User: What surface of the BYS1 domain protein from Lindgomycetaceae does this nanobody cover?

Target: MRLVAAISAIVAFSLASTAHAAFASVVNQCDTSVWITSTDSKTGPTTQIASTGIWSEALHFDPKTGIAITITTTKDGLWTAASTITYSYTINQASNLVYYDLDMKYGLNAAWTKGQLLVTTPYANCSSISWLHGVPPLDDRTQACQITDILLTLCAPE

Starting nanobody: QVQLQESGGGLVQAGGSLRLSCAASGRTFDITFMAWFRQTPGKEREFVAAIDWDDGDTLYADSVKGRLTISRGNAKNTVSLQMNVLKPDDTAVYYCAAKAKGSRGAYDYWGQGTQVTVSS

A model of the two together, with the target as the first chain:
Amino acid sequence: MRLVAAISAIVAFSLASTAHAAFASVVNQCDTSVWITSTDSKTGPTTQIASTGIWSEALHFDPKTGIAITITTTKDGLWTAASTITYSYTINQASNLVYYDLDMKYGLNAAWTKGQLLVTTPYANCSSISWLHGVPPLDDRTQACQITDILLTLCAPE
Amino acid sequence: QVQLQESGGGLVQAGGSLRLSCAASGRTFDITFMAWFRQTPGKEREFVAAIDWDDGDTLYADSVKGRLTISRGNAKNTVSLQMNVLKPDDTAVYYCAAKAKGSRGAYDYWGQGTQVTVSS
Repeated sequence: MRLVAAISAIVAFSLASTAHAAFASVVNQCDTSVWITSTDSKTGPTTQIASTGIWSEALHFDPKTGIAITITTTKDGLWTAASTITYSYTINQASNLVYYDLDMKYGLNAAWTKGQLLVTTPYANCSSISWLHGVPPLDDRTQACQITDILLTLCAPE
Repeated sequence: QVQLQESGGGLVQAGGSLRLSCAASGRTFDITFMAWFRQTPGKEREFVAAIDWDDGDTLYADSVKGRLTISRGNAKNTVSLQMNVLKPDDTAVYYCAAKAKGSRGAYDYWGQGTQVTVSS
């Protein structure tokens, strides 16, 4: 007579939540394509984003520099010093903060003047950045929030 | 801090050649790209050529392709612009520019410029 050993396979379901990845994203609500490049210690690939398109990367830390997401209206604009939006962030893991900033290099392009350049987070108590018609306000400065998604909307409705 | 110094400008007849050089000094270990721009009075600065410091890839403005060549110079931390078959429209102040790691994607360093004058 065989004894059937009931093997209780304890499936140790690892419920260790990996930390939810937070993202830096760009939504293009302008009427033309843009070209986006993320730069840390190295320059990343340039990606074309059509009108209504979205670009994203997971927030990451670079020990040597902050992260710069550059947006141009021409494919080679980053290399040719065309009008460039610089959407930058850095994270501080010890304080659980993301710092974010908006800047413009090489002058204002008409493509950026529709509506506003708007940086937002999911948290209402964290400051947005709003550049009406692509023009920085007088009190423009770096903002901070707890580590979370940060979103730049190009040509956002006012 | 990085300093850039251009040299090799001057007066040349149309159809002639010049070789510009740009030397970088200071904290040059982090340079990733070097480029040439040019400007005539009253106009916006114009891109000419760029070179990726790591892999040597180049980019040229359409107006200069086949006539101007950017390359790494013989000395460390230098870039050269070989300018052939020069035209009066090439008359400008030529500026060297450099990107460093962590530059937020922009050219952070600019030279003082060197004048190139092409007479007809």

Advisor: It covers a helical patch, target Leu78, Trp79 and Thr80, plus neighboring strands and loops. Binder Phe33, Phe47, Leu59 and Tyr107 surround target Trp79, while binder Phe37 meets target Thr80 and Ala81. Numbering is sequential along each chain, not by an antibody scheme. All structures and outcomes here are predictions, with no affinity measurements behind them.

User: What does Tyr107Pro in CDR3 do?

Advisor: It is computed to be strongly unfavorable. The tyrosine rests against target Trp79 and Ala81, hydrogen-bonds to the Trp79 backbone, and uses its own backbone to bond with target Tyr106. Proline lacks both the aromatic ring and the backbone NH, which may explain why no reliable pose emerges.

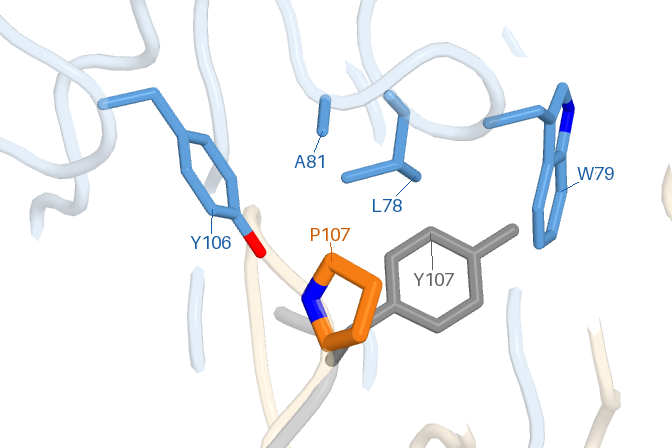
Tyr107Pro laid onto the earlier pose, with the old side chain gray, the new one orange, and target Leu78, Trp79, Ala81 and Tyr106 blue. In every panel, a dashed line is a polar contact in that particular model; the text follows the consensus of the predictions, so the two can differ.

User: And Phe33Gln, Gly105Thr and Tyr107Arg together?

Advisor: This step is far inferior by the score. It removes aromatic rings from target Trp79 and enlarges a glycine near target Thr70 and Leu78. The binder cannot be placed confidently, and no single substitution can be blamed.

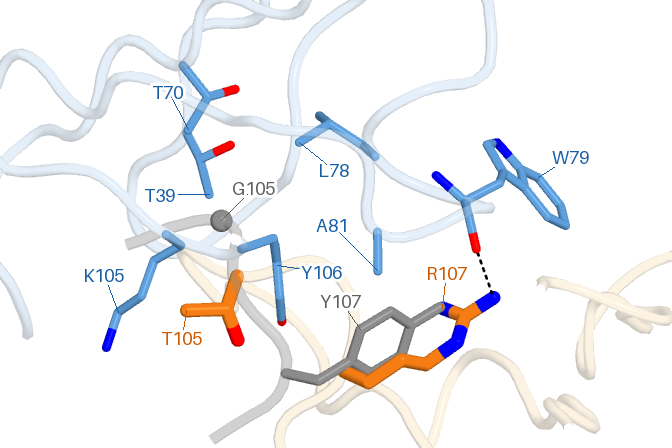
Tyr107Arg and Gly105Thr with target Thr70, Leu78, Trp79 and Tyr106.

User: What about Lys101Asp in CDR3?

Advisor: It is expected to help, and the variant becomes the parent sequence for the next step. Either side chain only grazes target Ser41, so contacts don't explain the gain. A negative charge may suit nearby target Lys42.

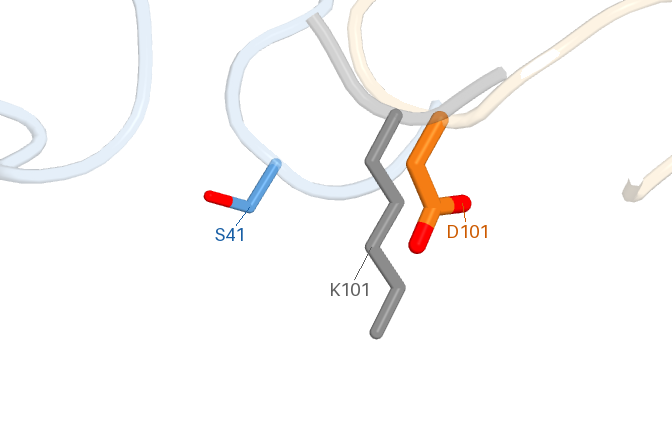
Lys101Asp with target Ser41.

User: How do Phe33Arg and Arg104Gly fare?

Advisor: The pair is computed to be favorable and is kept. In CDR1, Arg33 lies against target Trp79 as phenylalanine does, and binder Asp52 now joins it. Gly104 gives up arginine's packing against target Ala68 and hydrogen bond to target Ser88. A cation-pi interaction with the tryptophan, or less crowding at the strands, could account for the gain.

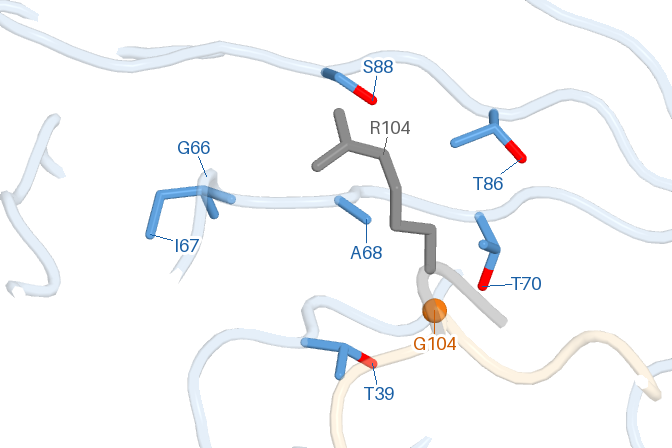
Arg104Gly with target Thr39, Ala68, Thr70 and Ser88.

User: What happens with Tyr107Ala?

Advisor: It is expected to hurt badly. No dependable pose remains. Alanine keeps the backbone NH, so the loss points to the tyrosine side chain and its fit against target Trp79 and Ala81.

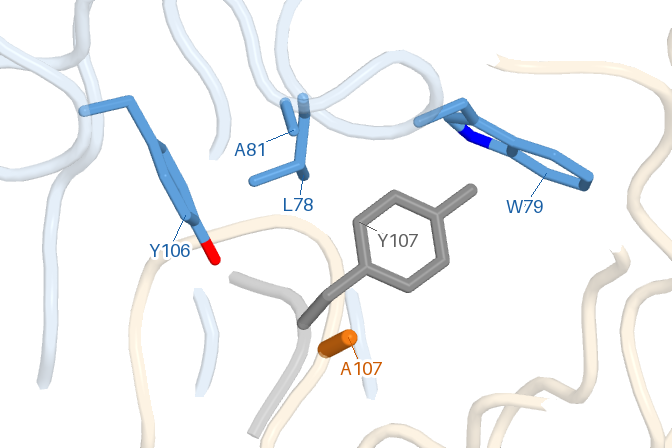
Tyr107Ala with target Trp79, Ala81 and Tyr106.

User: And Gly102Asp in CDR3?

Advisor: The score is essentially unchanged, so the parent sequence stays. Glycine skims target Asp40 and Thr65, and aspartate only skims Thr65, finding no evident partner for its charge.

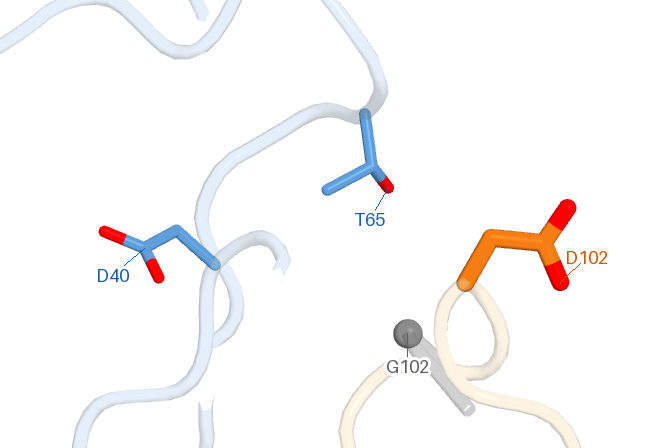
Gly102Asp with target Asp40 and Thr65.

User: What does Gly105Lys do?

Advisor: It is inferior by the score. The glycine lightly touches target Leu78, whereas the lysine lies against target Lys105. Repulsion between like charges may outweigh the new contacts that binder Arg33 and Ala106 make with target Leu78.

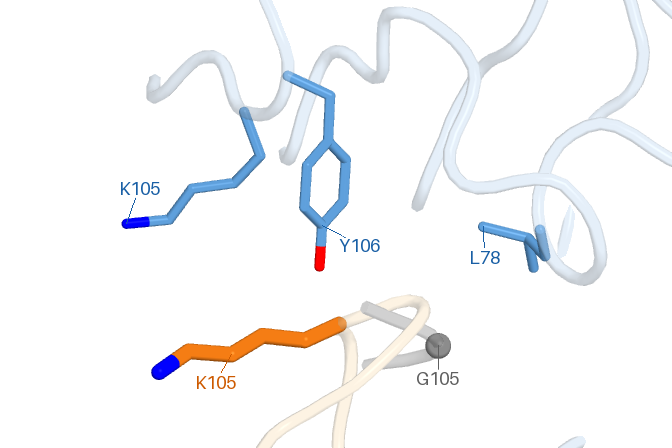
Gly105Lys with target Leu78, Lys105 and Tyr106.

User: How about Arg33Lys with Gly104Tyr?

Advisor: This step is computed to be unfavorable. Binder Lys33 still meets target Trp79, and Tyr104 settles against target Ala68, Thr70 and Thr86, where glycine makes little contact. Either lysine suits the tryptophan less well or bulk at 104 is costly; the contacts don't settle it.

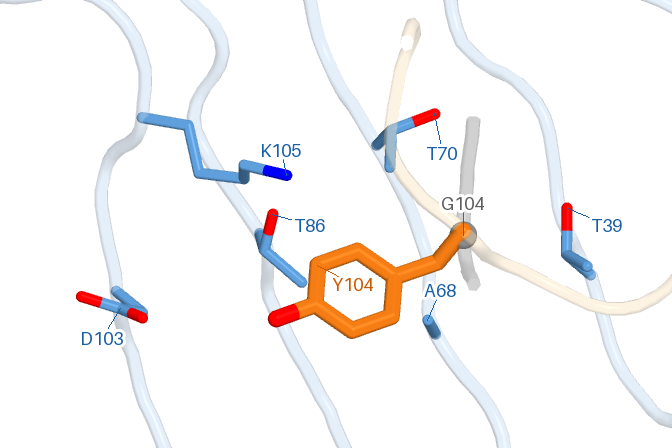
Gly104Tyr with target Ala68, Thr70 and Thr86.

User: And Asp57Ser in CDR2?

Advisor: It is computed to be neutral and is not kept. Both side chains merely brush target Trp79, suggesting this charge matters little.

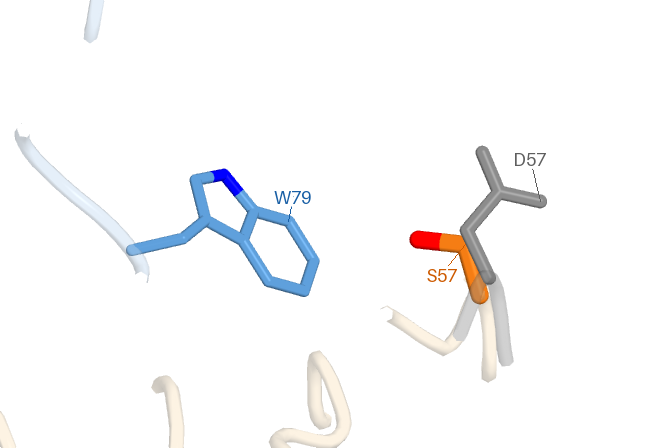
Asp57Ser with target Trp79.

User: What comes of Gly105Tyr with Tyr107Leu?

Advisor: Together they are expected to hurt greatly. Binder Tyr105 spreads across the target's strands and hydrogen-bonds to target Thr86. Leu107 keeps the backbone bond to target Tyr106 but loses target Trp79 and Ala81, and binder Ala106 also slips off Tyr106. The new ring apparently cannot replace the old one.

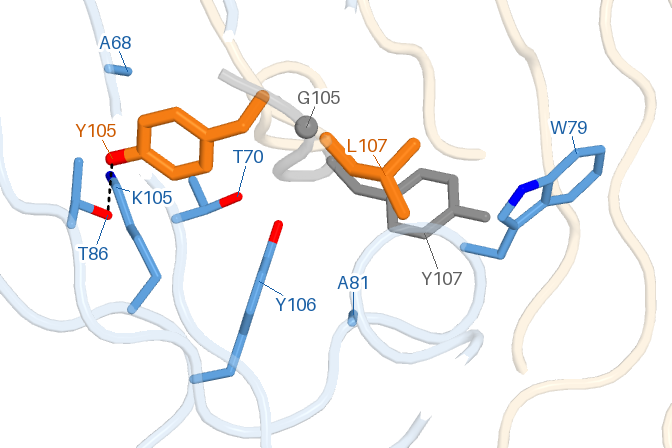
Gly105Tyr and Tyr107Leu with target Trp79, Thr86 and Tyr106.

User: And Asp52Asn, Leu59Pro and Gly105Asn?

Advisor: By the score, the combination is far inferior. In the parent sequence, CDR2's Asp52 and Leu59 flank target Trp79, Leu59 also meets target Asp76, and Gly105 sits near target Leu78. The variant has no trustworthy pose. Proline may distort the binder's strand, though its effect isn't isolated.

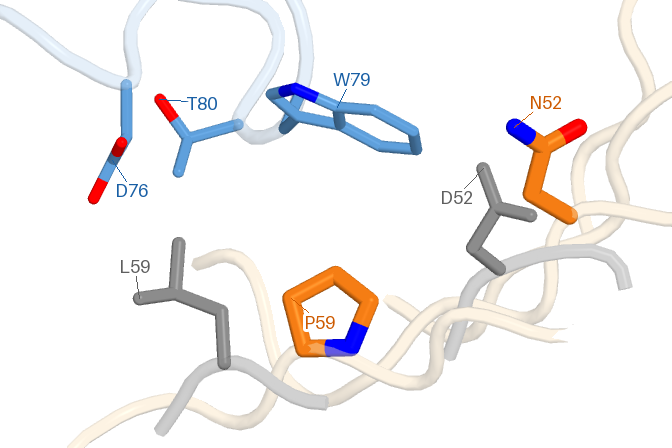
Leu59Pro and Asp52Asn with target Asp76, Trp79 and Thr80.

User: What about Ile51Lys in CDR2?

Advisor: It scores about level with the parent sequence, which stays. Either residue hardly reaches target Trp79. Binder Ala106 loses its contact with target Tyr106, at no evident cost.

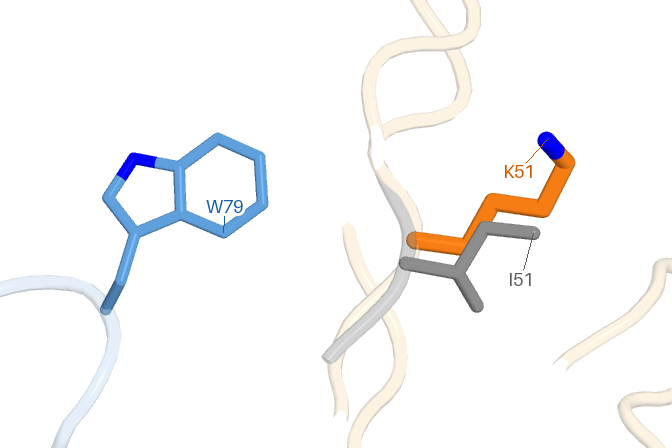
Ile51Lys with target Trp79.

User: How does Thr32Glu in CDR1 fare?

Advisor: It is superior by the score and is carried forward. Threonine has no lasting target contact, while glutamate hydrogen-bonds to target Thr43. Its greater length probably brings that loop within reach.

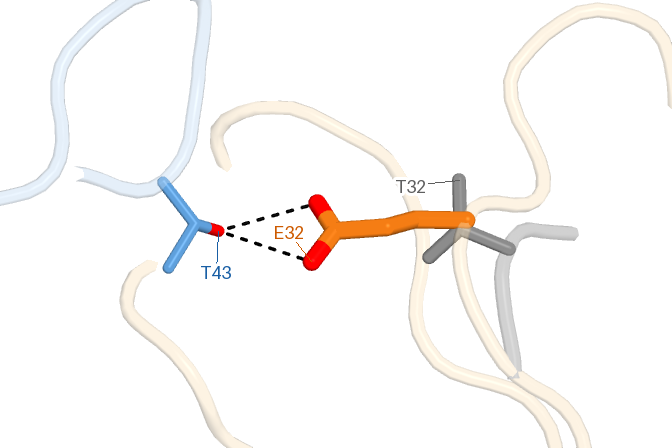
Thr32Glu with target Thr43.

User: And Ala100Thr with Ala106Leu, both in CDR3?

Advisor: They are expected to make little difference and are not kept. Binder position 100 stays off the target. Leu106 retains alanine's contacts with target Lys105 and Tyr106 and adds Thr84, but binder Glu32 loses its hydrogen bond. These effects may cancel.

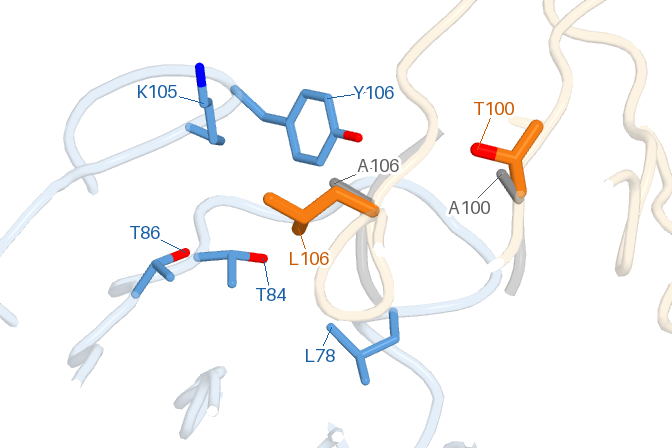
Ala106Leu and Ala100Thr with target Thr84, Lys105 and Tyr106.

User: What if Ala106Leu comes with Phe29Asp and Lys99Val?

Advisor: That step is computed to be favorable and gives the new parent sequence. Leu106 again reaches target Thr84. CDR1 position 29 has no stable contact either way, and Val99 drops lysine's faint touch on target Thr43. Binder Glu32 gains contact with target Lys42 and a bond to the Thr43 backbone, while binder Gly102 loses its backbone bond to target Thr65. A more negative binder may suit this lysine-bearing surface, but no substitution earns the credit alone.

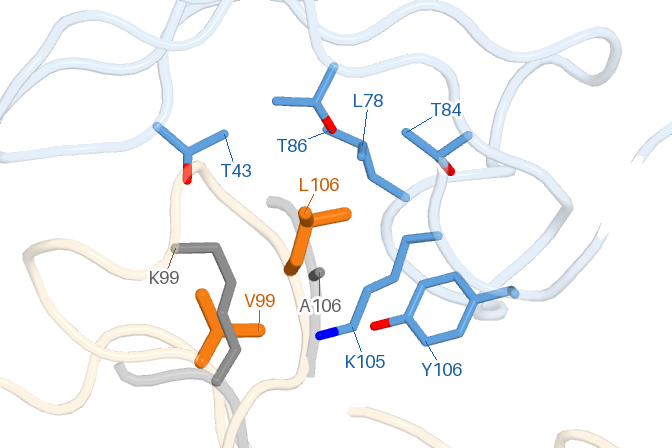
Ala106Leu and Lys99Val with target Thr43, Thr84, Lys105 and Tyr106.

User: What does Asp108Phe in CDR3 do?

Advisor: It is computed to be very unfavorable. Aspartate only skirts target Lys105. Phenylalanine presses against target Leu78, Ala81 and Tyr106, with a backbone bond to the last, while binder Leu106 loses target Thr84. Losing an acid near the lysine, or shifting CDR3, may outweigh the added packing.

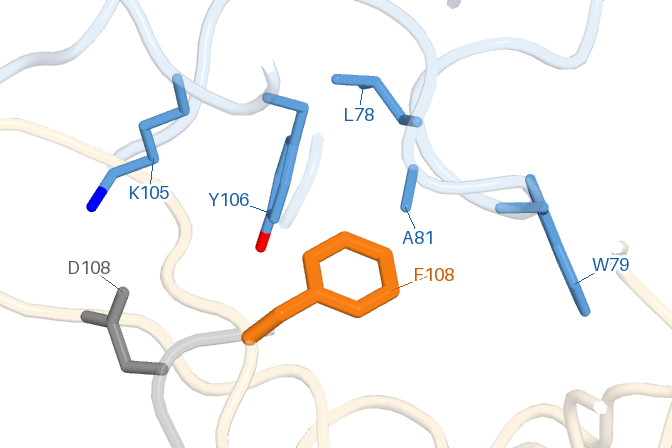
Asp108Phe with target Leu78, Ala81, Lys105 and Tyr106.

User: And Ile51Glu with Leu59Tyr?

Advisor: The pair is expected to hurt. Binder position 51 stays at the fringe of target Trp79. Tyr59 keeps leucine's contacts, adds target Thr80 and hydrogen-bonds to target Asp76, so contacts don't explain the decline.

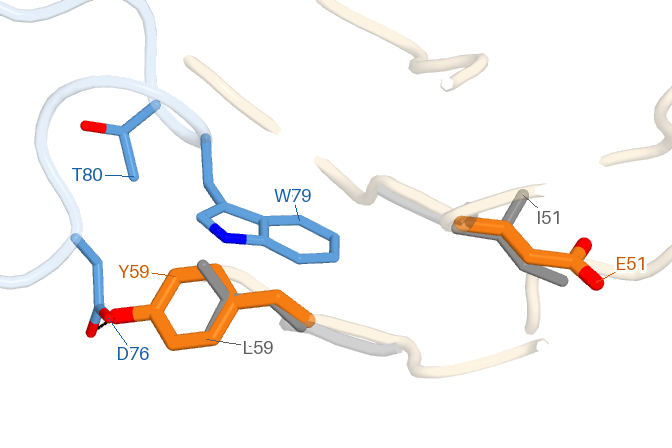
Leu59Tyr and Ile51Glu with target Asp76, Trp79 and Thr80.

User: Which design comes out best, and what does this target want?

Advisor: The best by prediction is: QVQLQESGGGLVQAGGSLRLSCAASGRTDDIERMAWFRQTPGKEREFVAAIDWDDGDTLYADSVKGRLTISRGNAKNTVSLQMNVLKPDDTAVYYCAAVADGSGGLYDYWGQGTQVTVSS

It carries Phe29Asp, Thr32Glu, Phe33Arg, Lys99Val, Lys101Asp, Arg104Gly and Ala106Leu. It is far superior to the start by the score, and its confidently modelled interface includes a salt bridge from binder Asp101 to target Lys42.

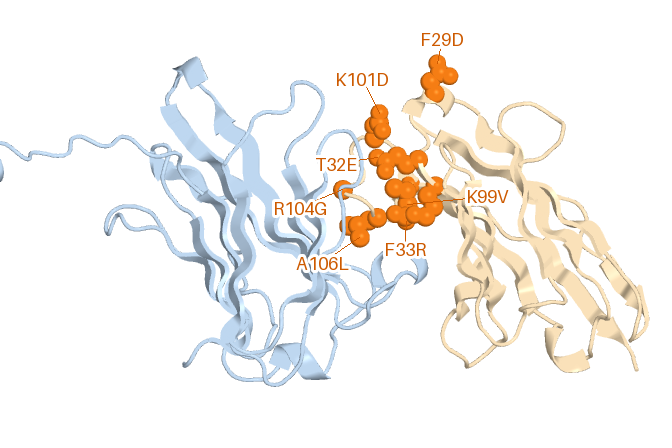
The final complex, target pale blue and binder pale orange, with side chains that differ from the start as orange spheres.

The predictions favor enclosing target Trp79 and its neighbors with binder Tyr107, aromatic Phe37 and Phe47, aliphatic Ala50 and Leu59, and charged Arg33 and Asp52. They also favor acids at binder positions 32 and 101, facing the target's Lys42 and Thr43 loop. Leucine fits at binder 106, though its benefit is never isolated.

They argue against replacing binder Tyr107 or putting phenylalanine in place of Asp108. Glycine appears preferable at binder 104 and 105, and leucine preferable to proline or tyrosine at 59, although that evidence comes mostly from combined substitutions. Extra contact from a bulkier side chain does not by itself improve predicted binding.